# A nanobody against the protease Prp, mutation by mutation

The target is the ribosomal processing cysteine protease Prp from a Clostridiales bacterium: MIRVFVQYGQDGLIREFAVKGHAGHGEAGRDIVCAAVSAVAQTAVIGLTDVVGICPKMVQKDGLLHCILPDGMSEREQAMAGTVLRTMFAGLKSIKCGYPNLLSIVEREVD

The starting binder is a 124-residue nanobody: QVQLVESGGGLVQAGDSLRLACAASGITSDPRVMGWFRQAPGKEREYIARISWLSGITYYADSVKGRYTISRDNAKNTAYLQMNSLKPEDTANYYCAAYVLEYDDGVLYARMYWGQGTQVTVSS

Computed backbone of the complex, before any changes:
């Protein structure tokens, strides 16, 4: 099971996300889903750094991608980062619709 | 070991130009973003300019937009800041920063590196 975590900030912006785990071993379609999720999430990080030009905290290893937006973004950067991450999240939800047993998505609001 | 070496600071007159350079060495991969901050005495550090390394997309703070230009030389891992029409308000320590993705024991981390800073003083 791939687990997607999303944390929102007080402004409604996705402030943090993580993608954990693997879809499973040895089954056709599970490797494709892992690759699709990885591509969508990694492309979002590239969008943040190379298109928006911000510097998120990031760790990537086998079975984990974790990304936290930086403090002190301008209004323009917040809008652009928000678009990148909402696009990422829409893509992950679309993958989940096709493979509901391979992804779980958890969203967390500010308390 | 990653090092950022700044050069080009100094004392100039209002209206003058100055060019800062920041060379990154000891990195295992190209930076993803390089940029410049400044800090005047008693003020918070201000992110004034940055450049995305692959795309070349730039950002400028309103306080310097139109007067400062950031550029890069990818082959040398060096960022440049051309500062034109300098004002006494531009007096500050200028810090280079580089955002780099690095492997450490099979784990990819994002790391931010800072230069030591170079003083720019603009007299009226």
């Amino acid at each position: 099971m791939i687990r997607v975590f999303v944390q929102y900030g007080q402004d409604g912006l996705i402030r943090e996300f993580a993608v954990k785990g693997h879809a499973g071993h040895g089954e056709a379609g599970r490797d494709i889903v892992c690759a699709a999720v990885s591509a969508v999430a990694q492309t979002a990080v590239i969008g943040l750094t190379d298109v928006v030009g911000i510097c998120p905290k990031m760790v990537q290893k086998d079975g984990l991608l974790h990304c936290i937006l930086p403090d002190g973004m301008s209004e323009r950067e917040q809008a652009m980062a928000g678009t990148v991450l909402r696009t990422m999240f829409a893509g992950l939800k679309s993958i989940k619709c096709g493979y509901p047993n391979l992804l779980s998505i958890v969203e967390r609001e500010v308390d | 070991q990653v090092q950022l070496v700044e050069s080009g600071g100094g004392l100039v007159q209002a209206g003058d130009s100055l060019r800062l350079a920041c060379a990154a060495s000891g990195i295992t991969s190209d930076p993803r973003v390089m940029g410049w901050f400044r800090q005047a005495p008693g003020k918070e550090r201000e992110y004034i300019a940055r450049i995305s390394w692959l795309s070349g997309i730039t950002y400028y703070a309103d306080s310097v937009k139109g007067r400062y230009t950031i550029s890069r030389d990818n082959a040398k891992n060096t960022a440049y800041l051309q500062m034109n029409s300098l004002k006494p308000e531009d007096t500050a320590n200028y810090y280079c920063a580089a955002y780099v993705l690095e492997y450490d024991d099979g784990v990819l981390y994002a790391r931010m590196y800072w230069g030591q800073g170079t003083q720019v003083t603009v007299s009226s």

The site on the target runs from a helix bearing Thr49, Asp50, Val51 and Val52, through a loop from Gly53 to Pro56, into a strand from Met58 to Lys61. Glu77 and Met80 sit on another helix. The nanobody approaches with its three binding loops, CDR1, CDR2 and CDR3. Numbering is sequential along each chain and follows no antibody scheme.

All structures and binding effects described here are computed, and none is measured.

## 1. p.Leu108Arg

The binder's Leu108, in CDR3, lies against target Met58 and Gln60 and forms a backbone-to-backbone hydrogen bond with Gln60. With arginine here, predicted binding is essentially unchanged, and the starting design remains the parent sequence. Arg108 keeps the hydrogen bond and the Met58 contact, suggesting that packing against Gln60 is dispensable.

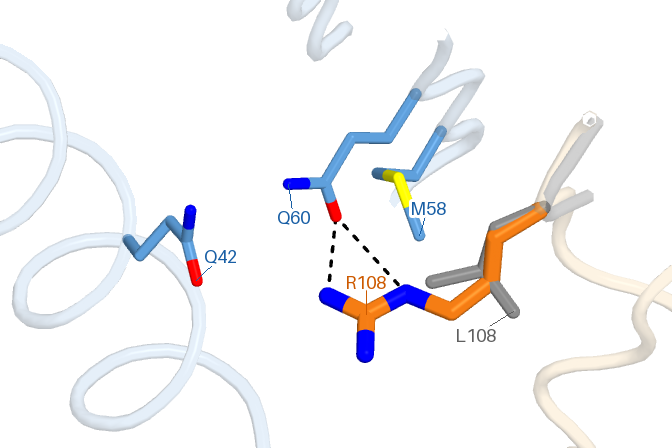
The p.Leu108Arg mutation near target Met58 and Gln60, with the old side chain gray, the new one orange and target residues blue. Dashes in these pictures mark polar contacts in a single prediction; the text follows the consensus of the predictions, so the two can differ.

## 2. p.Tyr99Val

Tyr99, in the binder's CDR3, rests on target Thr49, Cys55 and Pro56 and hydrogen-bonds to the Pro56 backbone. The predicted effect of valine is strongly negative. The mutant cannot be placed reliably on the target, probably because valine has neither the ring to cover this patch nor a hydroxyl to bond with it.

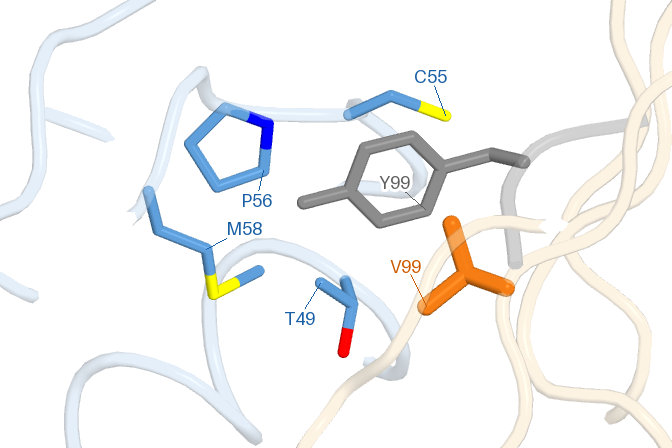
The p.Tyr99Val mutation with target Thr49, Cys55, Pro56 and Met58.

## 3. p.Val107Tyr

The binder's Val107, in CDR3, touches Lys61 on the target strand. Replacing it with tyrosine gives a mutant that ranks lower, so the parent sequence stays. Tyr107 still touches Lys61, and the contacts do not explain the decline.

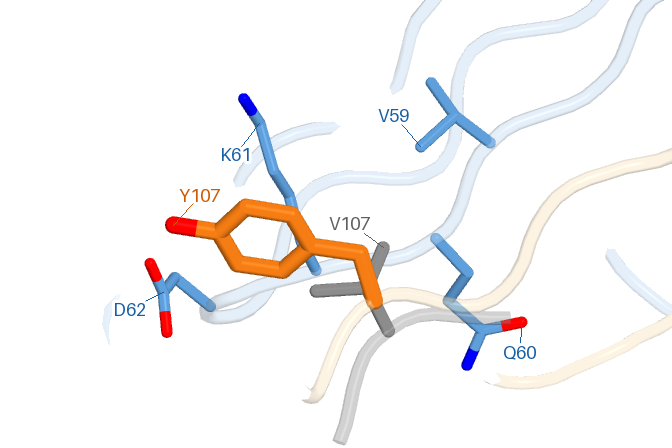
The p.Val107Tyr mutation beside target residues Val59 to Asp62.

## 4. p.Leu108Pro

Proline replaces the binder's Leu108, whose backbone pairs with target Gln60. Predicted binding is much weaker, and the complex has no dependable arrangement. Proline lacks an amide hydrogen and restricts the backbone, so it likely disrupts the pairing that arginine preserves.

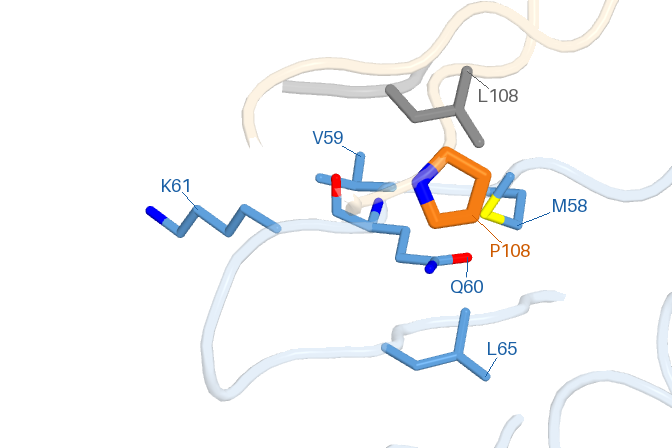
The p.Leu108Pro mutant laid onto the parent's pose, beside target Met58 to Lys61.

## 5. p.Arg50Ser

At the start of CDR2, the binder's Arg50 forms a salt bridge with target Glu77, lies against Gly53 and hydrogen-bonds to its backbone. The serine mutant ranks far lower, and its position on the target is uncertain. Short and uncharged, serine presumably cannot tie the target's loop and helix to the binder as arginine does.

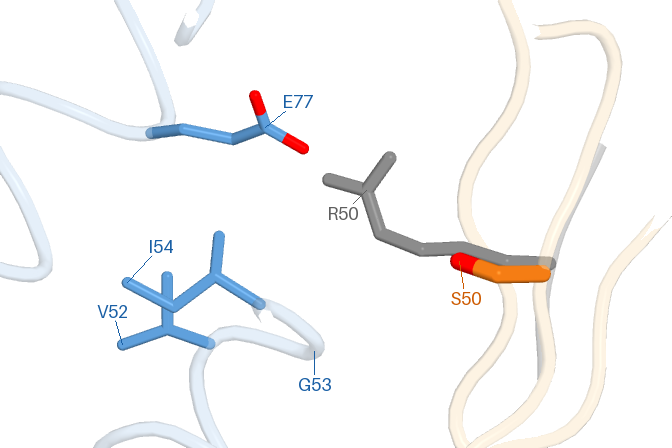
The p.Arg50Ser mutation with target Gly53 and Glu77.

## 6. p.Tyr99Arg

Arginine takes the place of the binder's Tyr99, over target Thr49, Cys55 and Pro56. The predicted effect is sharply negative, with no trustworthy model of the complex. Arginine is long and can donate hydrogen bonds, but a flexible, charged chain seems a poor substitute for a flat ring on this largely nonpolar patch.

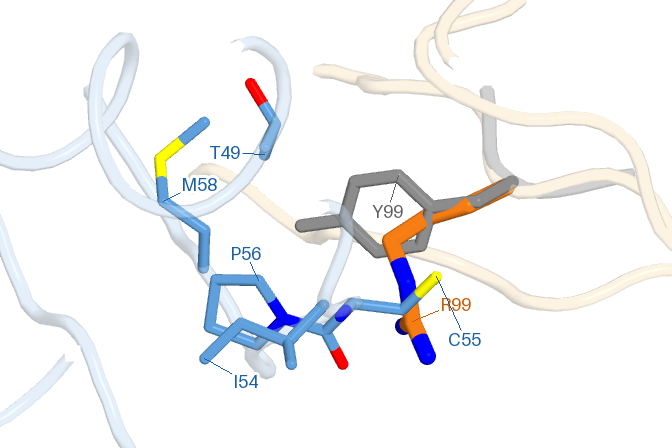
The p.Tyr99Arg mutant laid onto the parent's pose, near target Thr49, Cys55 and Pro56.

## 7. p.Leu108Ile

The binder's Leu108, against target Met58 and Gln60, becomes its isomer isoleucine. The mutant ranks about level with the parent sequence and is not kept. Ile108 loses the Met58 contact but retains both packing and the backbone bond with Gln60. That bond is common to leucine, arginine and isoleucine, so it probably matters more than either side-chain contact.

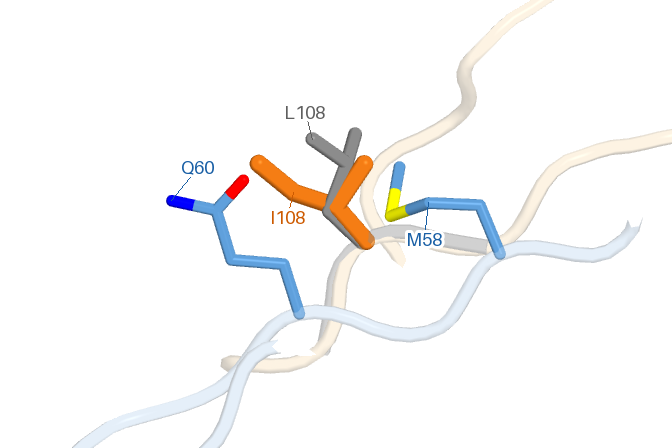
The p.Leu108Ile mutation with target Met58 and Gln60.

## 8. p.Leu54Val

Leu54, in the binder's CDR2, leans on Asp50 of the target helix. Shortening it to valine leaves predicted binding about the same, and leucine stays. Val54 only grazes Asp50, which suggests that leucine's nonpolar contact with this acidic residue contributes little.

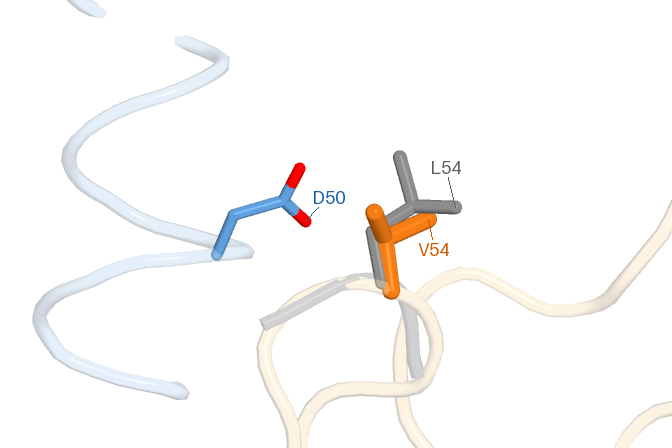
The p.Leu54Val mutation beside target Asp50.

## 9. p.Leu101Ala

The binder's Leu101, in CDR3, sits against target Met58. With alanine, predicted binding is weaker. Ala101 makes no lasting contact with the target, and the salt bridge from binder Arg32 in CDR1 to target Asp50 also disappears. A methyl group is probably too short to reach the methionine.

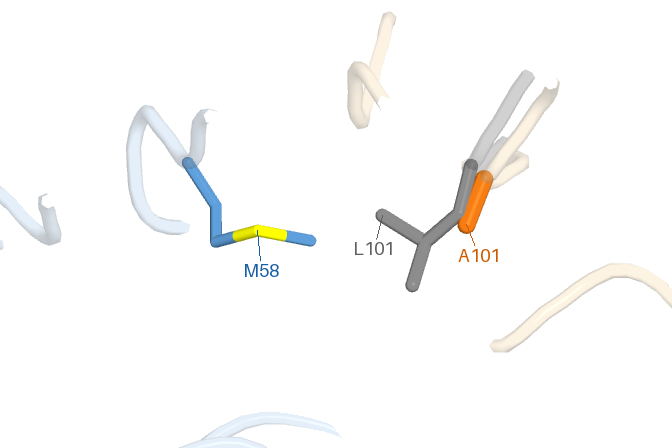
The p.Leu101Ala mutation beside target Met58.

## 10. p.Val33Glu

In CDR1, the binder's Val33 nestles against target Thr49, Gly53 and Cys55. Glutamate here ranks far lower, and no reliable binding mode emerges. A likely reason is that it forces a larger, charged group into a snug spot with no positive partner.

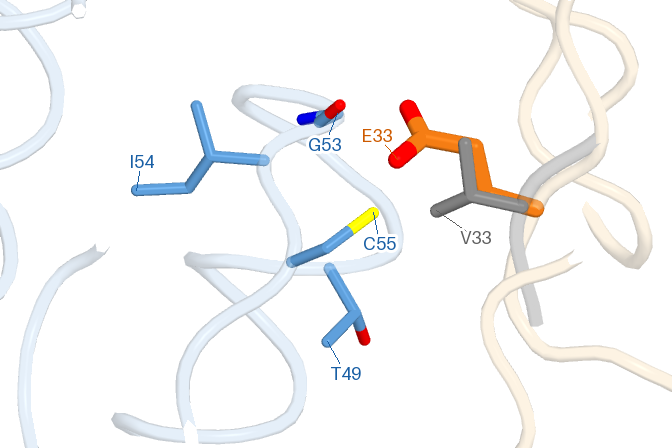
The p.Val33Glu mutant laid onto the parent's pose, near target Thr49, Gly53 and Cys55.

## 11. p.Leu54Arg

The binder's Leu54, resting on target Asp50, becomes arginine. The predicted effect is positive, and this mutant becomes the parent sequence. Arg54 forms a salt bridge with Asp50, while binder Arg32 loses its own bridge to that residue. The aspartate thus changes partners, and the gain may reflect a more favorable charge pairing from position 54.

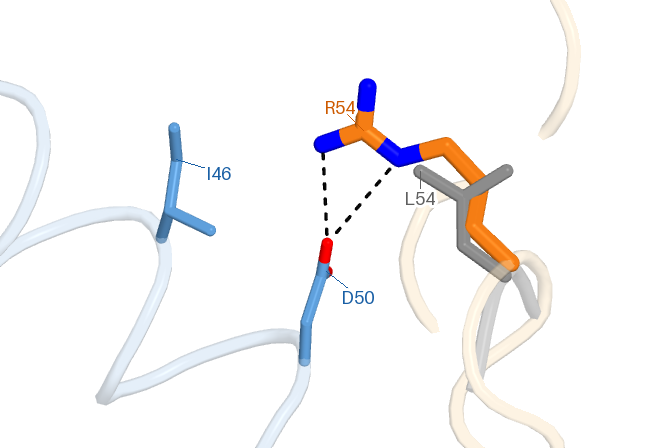
The p.Leu54Arg mutation with target Ile46 and Asp50.

## 12. p.Tyr99Val

Valine again replaces the binder's Tyr99, which covers target Thr49, Cys55 and Pro56, this time with Arg54 present. Predicted binding is far weaker, and the mutant's placement is again unresolved. The new salt bridge apparently cannot make up for the missing tyrosine.

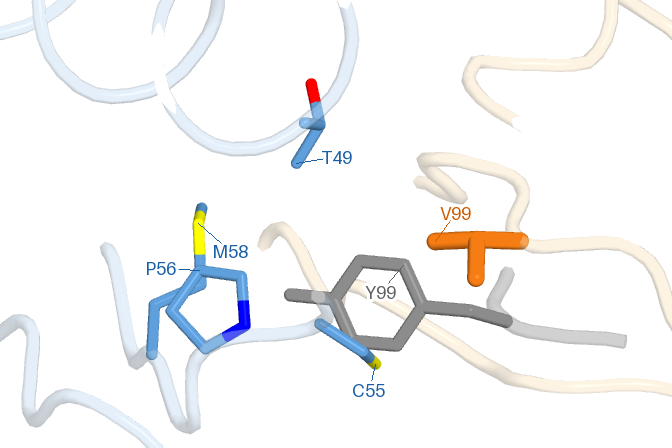
The p.Tyr99Val mutation with target Thr49, Cys55, Pro56 and Met58.

## 13. p.Ser52Thr

Ser52, in the binder's CDR2, hydrogen-bonds to the backbone of target Thr49 and Asp50 and presses against Asp50. The threonine mutant ranks much higher and becomes the parent sequence, carrying Arg54 with it.

Thr52 keeps both Asp50 contacts but gives up the bond to Thr49. Elsewhere, binder Arg32 now touches target Thr49 and regains its Asp50 salt bridge, and binder Tyr59 hydrogen-bonds to the backbone of target Val51. Threonine retains a hydroxyl and adds a methyl group, which may settle CDR2 so that neighboring residues meet the helix better.

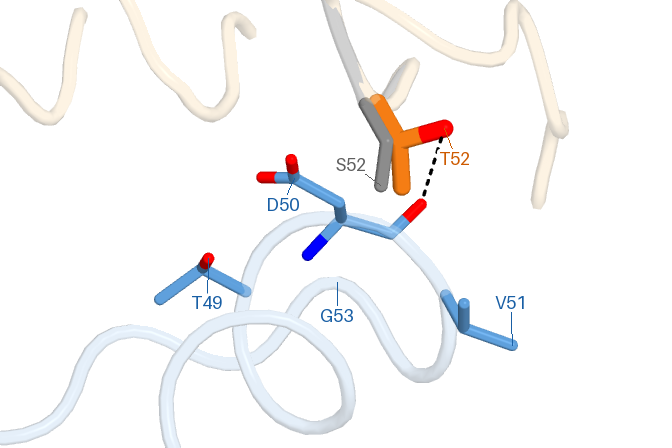
The p.Ser52Thr mutation with target Thr49, Asp50, Val51 and Gly53.

## 14. p.Thr52Phe

The binder's Thr52, touching target Asp50 and bonded to its backbone, becomes phenylalanine. The predicted effect is heavily negative, and the binder has no well-defined seat on the target. The ring cannot supply the hydrogen bond and is probably too bulky this close to the helix.

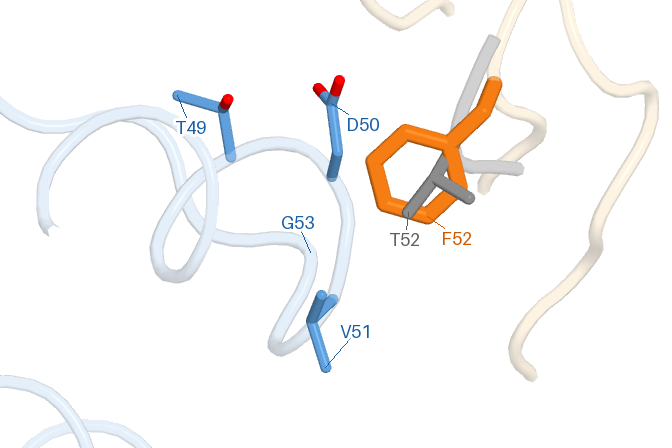
The p.Thr52Phe mutation with target Thr49, Asp50, Val51 and Gly53.

## 15. p.Leu101Phe

Phenylalanine replaces the binder's Leu101, which contacts target Met58. The predicted effect is roughly neutral, so leucine is retained. Phe101 reaches target Val45 and Thr49 as well as Met58, but binder Arg32 stops packing against Thr49, and these changes may cancel. Taken with the alanine mutant, this suggests that reaching Met58 matters while further bulk adds little.

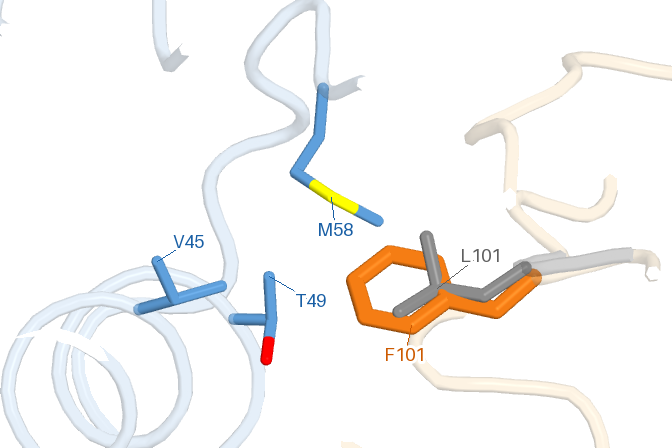
The p.Leu101Phe mutation with target Val45, Thr49 and Met58.

## 16. p.Arg54Lys

The binder's Arg54, salt-bridged to target Asp50, becomes lysine. Predicted binding is weaker, and arginine stays. Lys54 makes only glancing contact with Asp50. Positive charge alone appears insufficient, perhaps because arginine's longer reach and broad guanidinium group suit the carboxylate better.

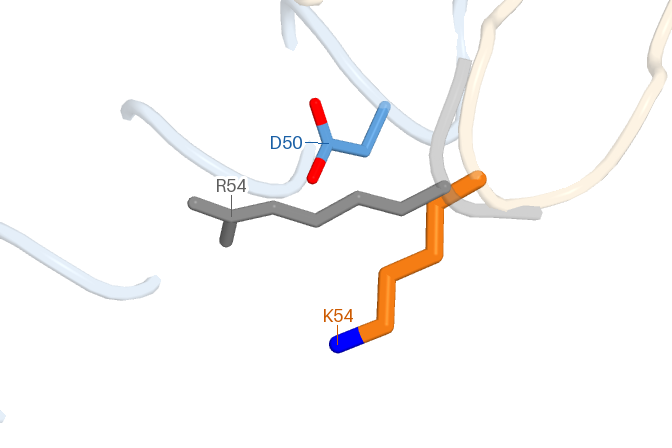
The p.Arg54Lys mutation beside target Asp50.

## 17. p.Tyr99Lys

Lysine is placed at the binder's Tyr99, which spans target Thr49, Cys55 and Pro56. This mutant ranks far below the parent sequence and yields no credible complex. Like valine and arginine, lysine lacks both ring and hydroxyl, so these mutants cannot tell us which feature matters more.

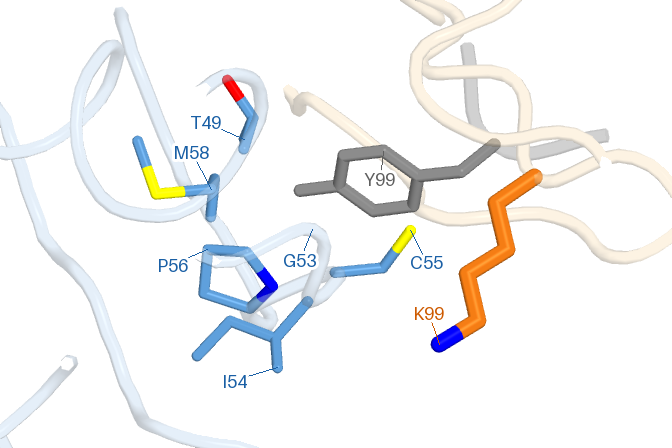
The p.Tyr99Lys mutation with target Thr49, Cys55, Pro56 and Met58.

## 18. p.Thr52Asn

Asparagine replaces the binder's Thr52 at its contact with target Asp50 and that residue's backbone. Predicted binding is much weaker, and the mutant's orientation cannot be trusted. Asparagine can form hydrogen bonds, but its amide is larger and differently placed than a hydroxyl. As with phenylalanine, the likely problem is a tight fit that suits only a small side chain.

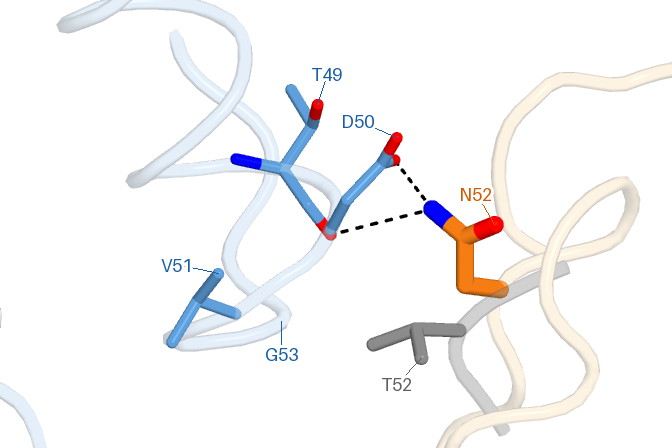
The p.Thr52Asn mutation with target Thr49, Asp50, Val51 and Gly53.

## 19. p.Ser55Leu

Ser55, in the binder's CDR2, hydrogen-bonds to the backbone of target Asp50. With leucine, the predicted effect is positive, and the mutation is carried forward. Leu55 trades the hydrogen bond for packing against Asp50. Covering more of the helix may be worth more than a bond that water could also supply.

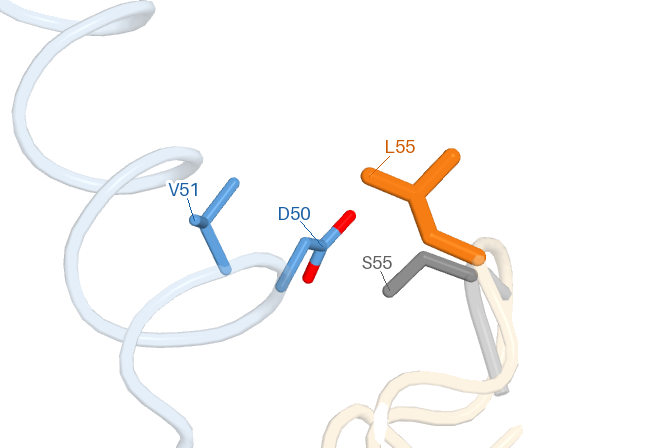
The p.Ser55Leu mutation with target Asp50 and Val51.

## The final design

The best design overall carries p.Ser52Thr, p.Leu54Arg and p.Ser55Leu, all in CDR2: QVQLVESGGGLVQAGDSLRLACAASGITSDPRVMGWFRQAPGKEREYIARITWRLGITYYADSVKGRYTISRDNAKNTAYLQMNSLKPEDTANYYCAAYVLEYDDGVLYARMYWGQGTQVTVSS

It ranks far higher than the starting nanobody, and its interface is predicted with confidence. In this model, binder Arg32 hydrogen-bonds to target Thr49, and binder Tyr59 lies against target Val52 and Met80. Neither Arg32 nor Arg54 shows a salt bridge to target Asp50 any longer, so that pairing should not be treated as a fixed feature.

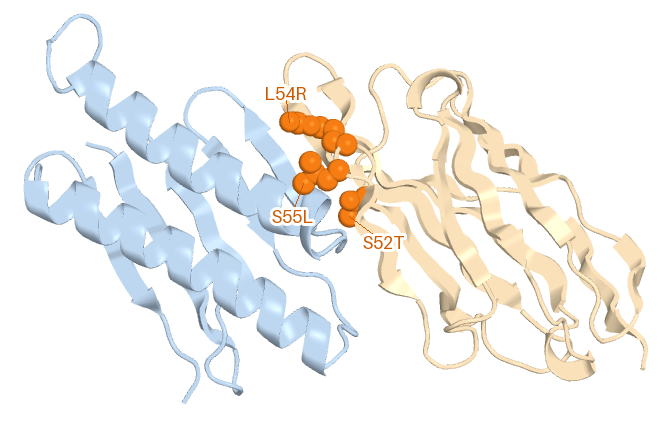
The whole final complex, with the target pale blue, the binder pale orange and the side chains that differ from the start as orange spheres.

## What this target wants from a binder

The predictions favor a core of four binder positions. Tyrosine at 99 covers target Thr49, Cys55 and Pro56, with a small nonpolar valine at 33 beside it. Arginine at 50 reaches target Glu77 and the Gly53 backbone. A small hydroxyl-bearing residue at 52, preferably threonine, meets the backbone of target Asp50.

Around target Asp50, they also favor arginine at binder position 54 and leucine at 55. Along the target strand, binder position 101 needs a nonpolar side chain long enough to reach Met58, and valine is preferred to tyrosine at 107. Position 108 accepts different side chains as long as its backbone still pairs with target Gln60.

The predictions argue against replacing the binder's Tyr99, shortening Arg50 to serine or Leu101 to alanine, and putting glutamate at 33. They also disfavor anything larger than threonine at 52, lysine in place of Arg54, and proline at 108.